Interviewer: What is the target, and where does the binder sit on it?

Designer: It is a bacterial HTH arsR-type domain-containing protein. The site is mostly helical, with hydrophobic side chains flanked by charged ones, and a 78-residue, three-helix minibinder lies against it. Every structure and binding change here is a computed prediction rather than a measurement.

Interviewer: The target sequence is: MENYLSARFNALGDATRLAVVERLSGGSQTVSDLAKAHPMVLSAFTKHLGILERAGLITTEKVGRVRICHLNHAAMADLEGWLTDRQALWNRRLHRLERLIQSEKDDLP

The starting binder is: SLAERKRLASIAAVEKFISTAKTLGKISKKAQKESDNPRMVKYNLPQTLDKLAADLIKFLKKQGVPVANAAIDILQSQ

Predicted structure:
Amino acid sequence: MENYLSARFNALGDATRLAVVERLSGGSQTVSDLAKAHPMVLSAFTKHLGILERAGLITTEKVGRVRICHLNHAAMADLEGWLTDRQALWNRRLHRLERLIQSEKDDLP
Amino acid sequence: SLAERKRLASIAAVEKFISTAKTLGKISKKAQKESDNPRMVKYNLPQTLDKLAADLIKFLKKQGVPVANAAIDILQSQ
């Protein structure tokens, strides 16, 4: 589990790759259309797509002469669930820390 | 006394941590509403808090007083 999670966060730790995932959340797109939004040569852009695909965040397929990128919605849901769980954990910890400190401050002169 | 100074230092450190966590949460929410948020730090606020908590735990362990130990237990809780 941690290997998949770490690889996926590493893949999303880049502005270009995060933007690609955000665009694909609105629907599948061709590599050419995705590349238009990024000021880099196509070969550099496709390396970013490869990183996303190896992390399991997207899939690609060739349809005729175009290559289409699909978002792996299940993988995104897993990441969102993990983040939601960690955020809830920290909310609980912060609440308990606040209560601890308030109790200690009630004892201050 | 030394124990009371360690207690007060522990309280202050935890208060600073709580304040920092709330500020980062406000910044994250505000950044999330802006259309140009490419940085992964916004999506990894829990990871940032994990790192800050590790530093706080190191400090609290050196204090060795009941409030510090209670805070450590909370910071490591599920």

We compare each variant with the reference, meaning the best design so far. Is P38G with V67T bad news for binding?

Designer: No, the prediction is neutral, so neither swap is kept. In binder helix 2, Gly38 gives up proline's contact with target Ala15. In helix 3, Thr67 loses target Leu100 but hydrogen-bonds to Glu104. Gains elsewhere, including a salt bridge from binder Arg39 to target Glu22, may offset the losses.

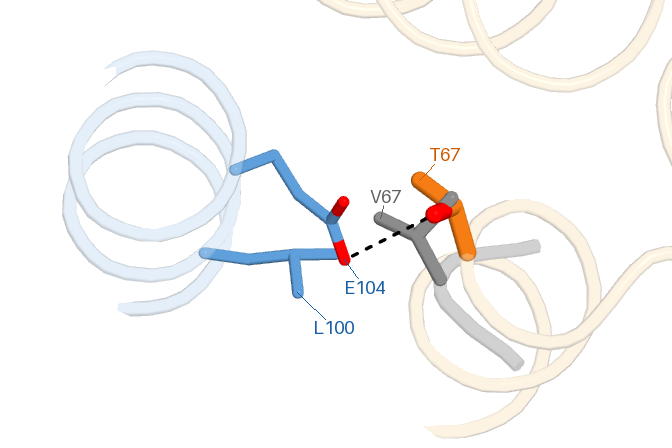
V67T beside target Leu100 and Glu104, with the old side chain gray, the new one orange and target residues blue. Only one of the repeated predictions is pictured each time, with dashes for its possible hydrogen bonds; the description keeps to bonds found in a majority of the models.

Interviewer: How does M40Y change affinity for the target?

Designer: Predicted affinity hardly moves, and the reference stays. Met40, in binder helix 2, rests against target Phe9 and Leu12, while tyrosine finds no lasting partner. That suggests those methionine contacts contribute little in this design.

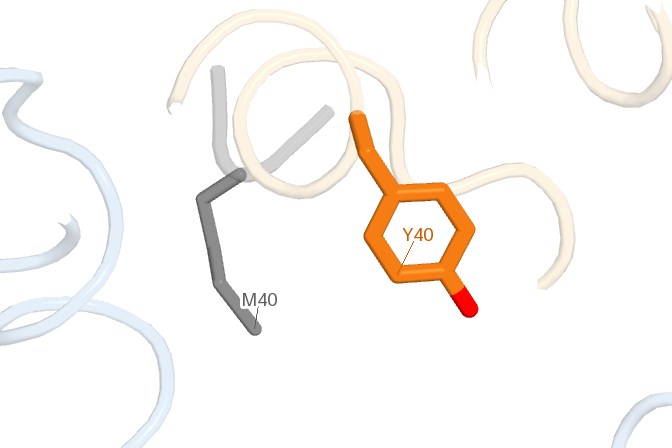
M40Y, with the old binder laid onto the new pose and no target residue near enough to draw.

Interviewer: True or false: Q32L with V67A makes a weaker binder.

Designer: False; modelled binding barely shifts, and both are set aside. Binder position 32, in helix 1, has no stable target contact either way. Ala67 still meets target Glu104 but falls short of Leu100, so that contact again looks dispensable.

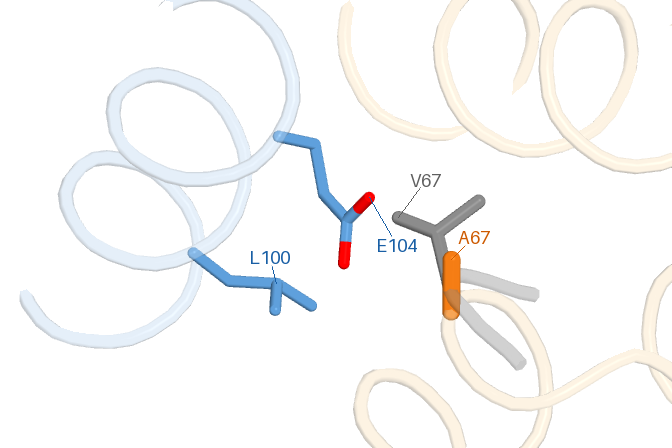
V67A with target Leu100 and Glu104.

Interviewer: Evaluate L49V with L75H: better binder, worse binder, or equivalent?

Designer: A far worse binder by prediction, so both leucines stay. Binder Leu49 in helix 2 and Leu75 in helix 3 both press against target Trp90, and Leu75 also meets target Leu97. The variant has no reliable placement on the target. Shortening one leucine and making the other polar plausibly spoils a hydrophobic cluster, though I can't divide the blame.

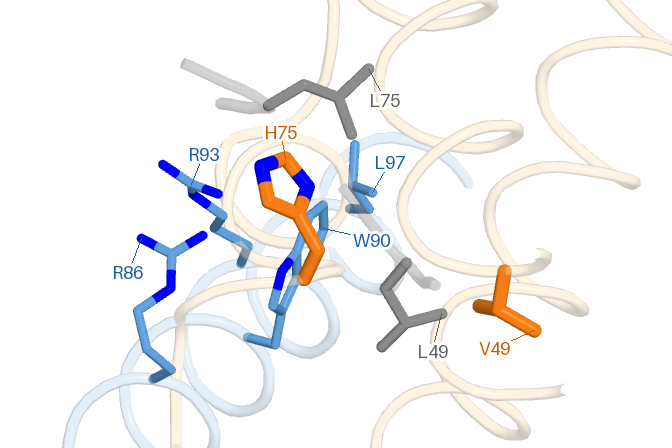
L49V and L75H laid onto the earlier design's pose, with target Arg86, Trp90, Arg93 and Leu97.

Interviewer: Quick question: does E4S make it bind better?

Designer: No, computed binding stays about the same, and Glu4 remains. Near the start of binder helix 1, it only grazes target Leu108, and serine makes no steady contact. Binder Arg39 gains a salt bridge to target Glu80, with no evident net benefit.

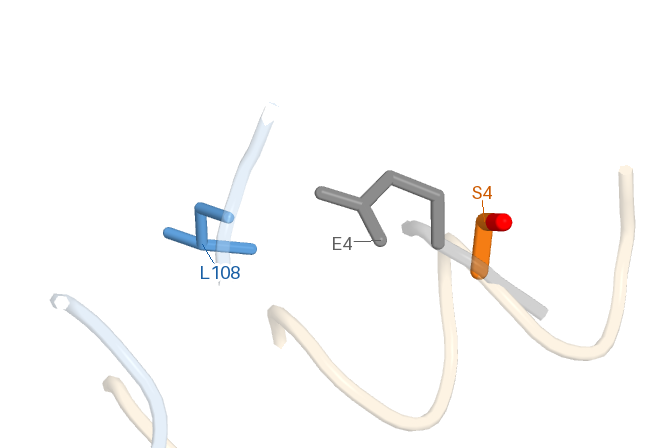
E4S with target Leu108.

Interviewer: Real talk, is K22E with N44Y bad news for binding?

Designer: No, good news: predicted binding rises, and this becomes the reference. The local contacts don't explain it. In binder helix 1, Lys22's salt bridge to target Glu98 gives way to neighboring negative charges. In helix 2, Tyr44 loses asparagine's faint contact with target Phe9 and Leu83.

The benefit may arise elsewhere: binder Asn37 now hydrogen-bonds to the backbone of target Leu12 and leans on Leu18, while binder Arg39 meets target Phe9. Neither swap can take the credit alone.

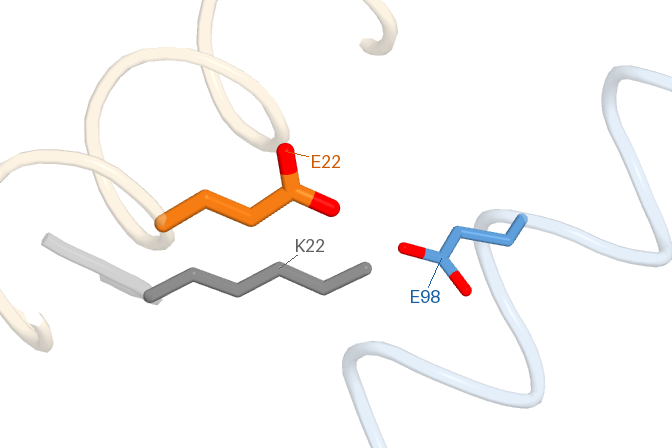
K22E with target Glu98.

Interviewer: What does L75V do to affinity?

Designer: It is expected to lower it, so Leu75 stays. Valine keeps the backbone hydrogen bond to target Arg93 and the contact with Leu97, but the shorter side chain misses Trp90. Binder Asn37 also loses its hydrogen bond. Reaching the tryptophan's broad, hydrophobic ring appears to matter.

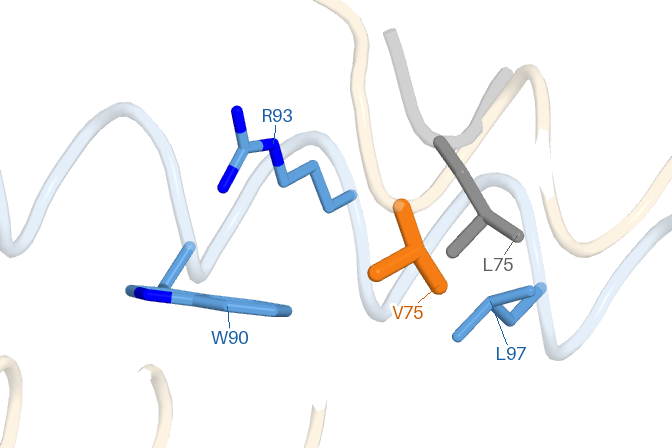
L75V with target Trp90, Arg93 and Leu97.

Interviewer: True or false: D36T with I74L weakens binding.

Designer: True, it is predicted to weaken, and the reference holds. In a binder loop, Thr36 loses a glancing contact with target Leu18. In helix 3, Leu74 keeps target Arg96, Leu97 and Leu100 but drops Arg93. Binder Arg39 also leaves target Phe9. Either the altered loop or leucine's different branching could be responsible.

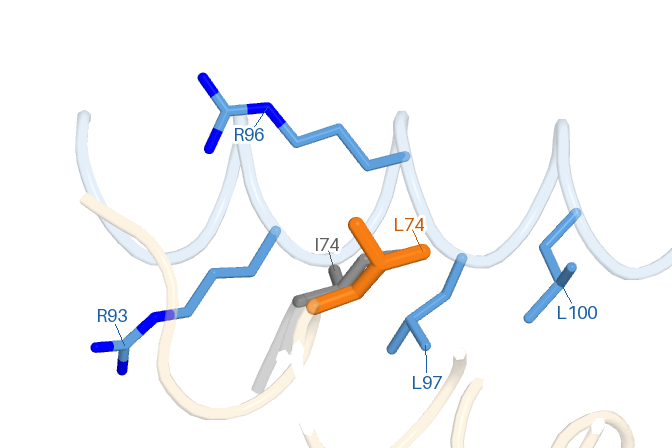
I74L with target Arg93, Arg96, Leu97 and Leu100.

Interviewer: Evaluate Q47L with Q76E: better, worse, or equivalent?

Designer: Worse in predicted binding, so neither carries forward. In binder helix 2, Gln47 only brushes target Trp82, whereas leucine nestles against Phe9, Trp82 and Leu83. Binder position 76, in helix 3, skims target Arg93 either way. However, binder Asn37 loses its hydrogen bond, and Arg39 and Met40 lose target Phe9 and Gly13, respectively. The new packing may come at the cost of a more useful arrangement.

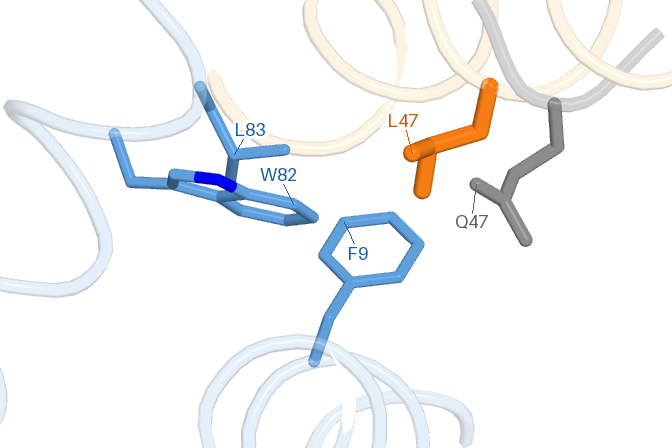
Q47L with target Phe9, Trp82 and Leu83.

Interviewer: Does K42R with I74M make it bind better?

Designer: Yes, modelled binding goes up, and both swaps join the reference. In binder helix 2, Arg42 keeps lysine's contact with target Leu83 and adds a salt bridge to Glu80; arginine's long reach and flat charged tip suit a carboxylate. Binder Met74 lies against target Arg96, Leu97 and Leu100, without isoleucine's contact to Arg93.

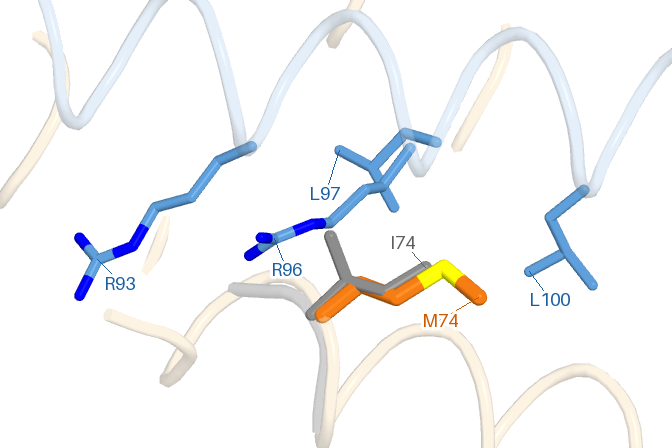
I74M with target Arg93, Arg96, Leu97 and Leu100.

Interviewer: How does the reversal, M74I, change affinity?

Designer: It leaves predicted affinity about unchanged, so Met74 stays. Isoleucine regains target Arg93 to no clear advantage. This points to K42R as the likely source of the preceding gain, and suggests that losing Arg93 doesn't by itself explain the Leu74 variant's decline.

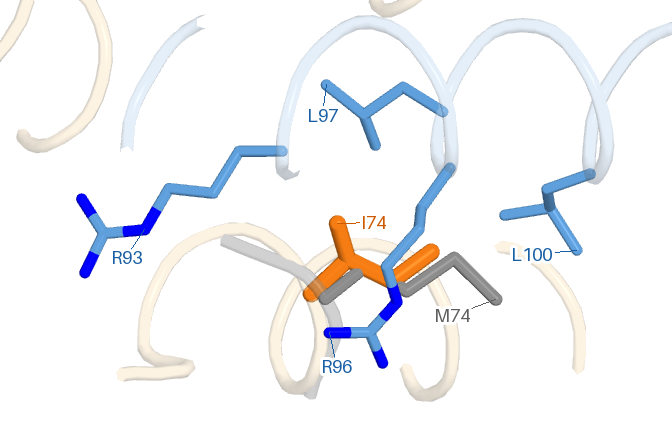
M74I with target Arg93, Arg96, Leu97 and Leu100.

Interviewer: True or false: V14S with E15K makes a weaker binder.

Designer: True, far weaker in the prediction, and both are discarded. In binder helix 1, Val14 sits against target Leu97 and Ile101, while binder Glu15 touches Ile101 and forms a salt bridge with target Lys105. The variant has no trustworthy pose. Serine presumably strips away hydrophobic contact, and lysine would face another positive charge, but their effects aren't separated.

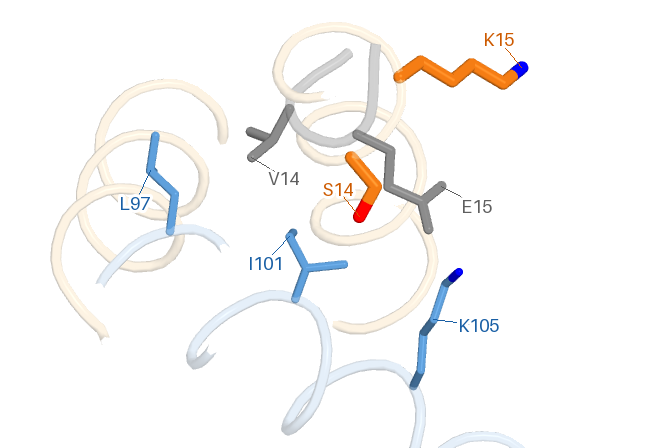
V14S and E15K laid onto the earlier design's pose, with target Leu97, Ile101 and Lys105.

Interviewer: Your evaluation of A70E: better, worse, or equivalent?

Designer: A worse binder, as computed, so alanine stays. This position in binder helix 3 touches target Leu100 with either side chain, but glutamate brings a negative charge close to target Glu104. Repulsion is a plausible cause, although binder Arg39 also loses target Phe9.

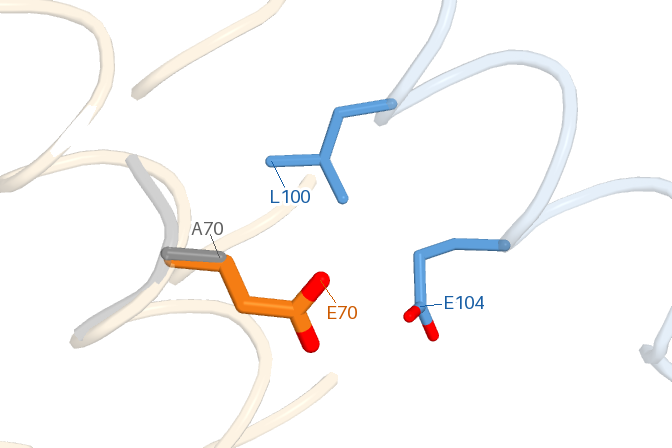
A70E with target Leu100 and Glu104.

Interviewer: Quick question: does P46F improve binding?

Designer: Yes, predicted binding goes up, making this the reference. Pro46, in binder helix 2, contacts target Trp82 and Arg86. Phenylalanine instead spreads across target Leu83, Arg86, Gln87 and Trp90. The ring's broader coverage seems to outweigh losing binder Asp50's hydrogen bond to Trp90 and binder Arg39's contact with target Phe9. Removing a proline may also favor the helix.

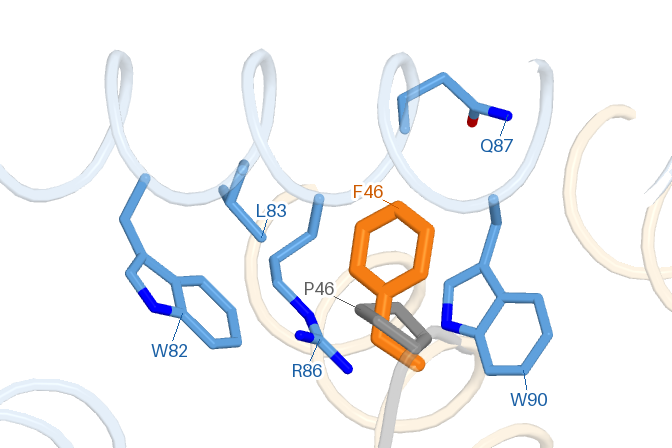
P46F with target Trp82, Leu83, Arg86, Gln87 and Trp90.

Interviewer: Is N37S with F46M bad news for binding?

Designer: Yes, modelled binding suffers, and the reference stands. In the binder loop, Ser37 still touches target Leu18 but lacks the hydrogen bond to Leu12's backbone. Binder Met46 keeps target Arg86 and Gln87 while losing Leu83 and Trp90. Binder Asp50 regains its hydrogen bond, but Arg39 loses its salt bridge to target Glu80. Serine's shorter reach, the missing ring, or both could account for the decline.

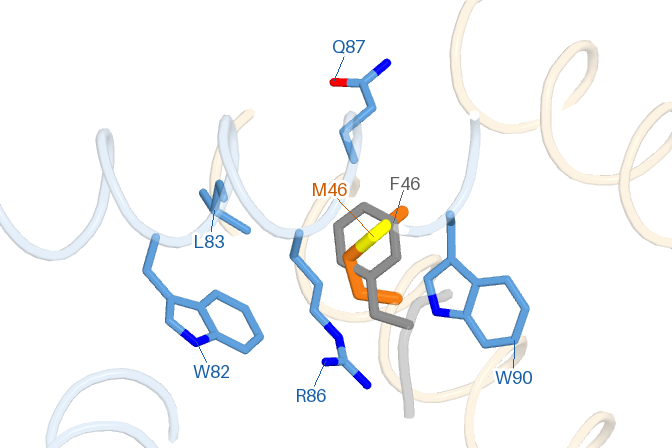
F46M with target Trp82, Leu83, Arg86, Gln87 and Trp90.

Interviewer: How does L8G with N37H change affinity?

Designer: It lowers predicted affinity sharply, so neither is kept. Gly8, in binder helix 1, loses only a light touch on target Leu108. Binder His37 preserves the hydrogen bond to target Leu12 and trades Leu18 for Asp14. These contacts don't explain so large a drop. Glycine might destabilize the helix, but that is conjecture.

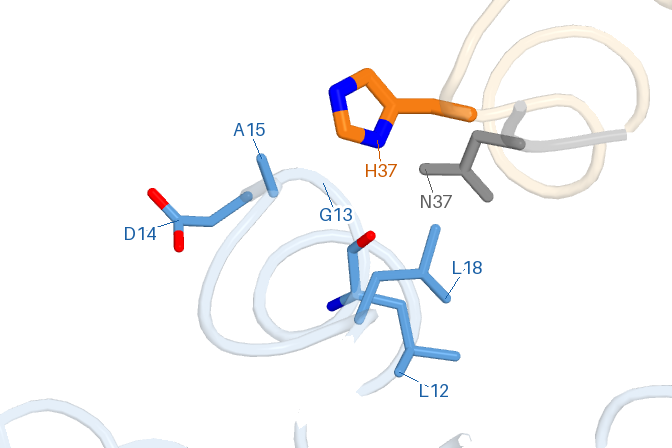
N37H with target Leu12, Gly13, Asp14, Ala15 and Leu18.

Interviewer: Which design comes out best overall?

Designer: The one carrying K22E, K42R, N44Y, P46F and I74M. It is predicted to bind far better than the start, with a confidently modelled interface.

Its sequence is: SLAERKRLASIAAVEKFISTAETLGKISKKAQKESDNPRMVRYYLFQTLDKLAADLIKFLKKQGVPVANAAIDMLQSQ

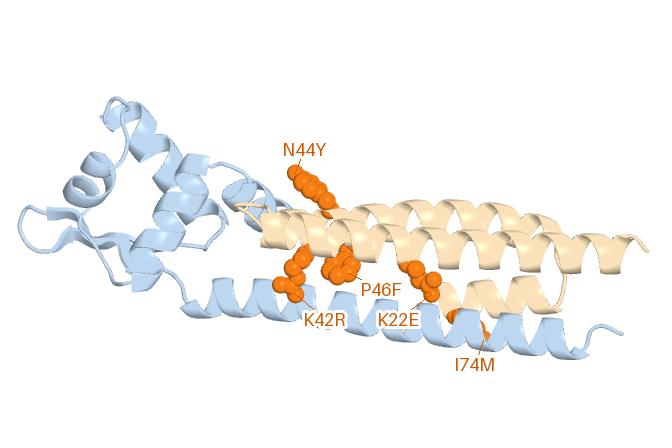
The whole final complex, with the target pale blue, the binder pale orange and side chains that differ from the start as orange spheres.

Interviewer: So what does this target want from a binder?

Designer: The predictions favor hydrophobic coverage of the target's helical stretch from Leu83 to Ile101. Around target Trp90, that means an aromatic ring at binder position 46 and leucine's reach at 75, supported by binder Phe17 and Leu49. Binder Val14 covers target Leu97 and Ile101, and either methionine or isoleucine serves at binder position 74.

Around that core, they favor polar partners: binder Arg42 for target Glu80, binder Glu15 for target Lys105, and binder Asn37 for the backbone of target Leu12. The evidence for binder positions 14, 15, 37 and 49 comes only from paired swaps. Positions 4, 32, 38, 40 and 67 tolerate the replacements tried in the starting design.

They disfavor shorter or polar side chains in the core, glutamate at binder position 70, and possibly glycine within helix 1. Judge each contact in context, though: the best design tolerates binder Glu22 beside target Glu98, while a variant with extra hydrophobic contact at binder position 47 is predicted to bind worse.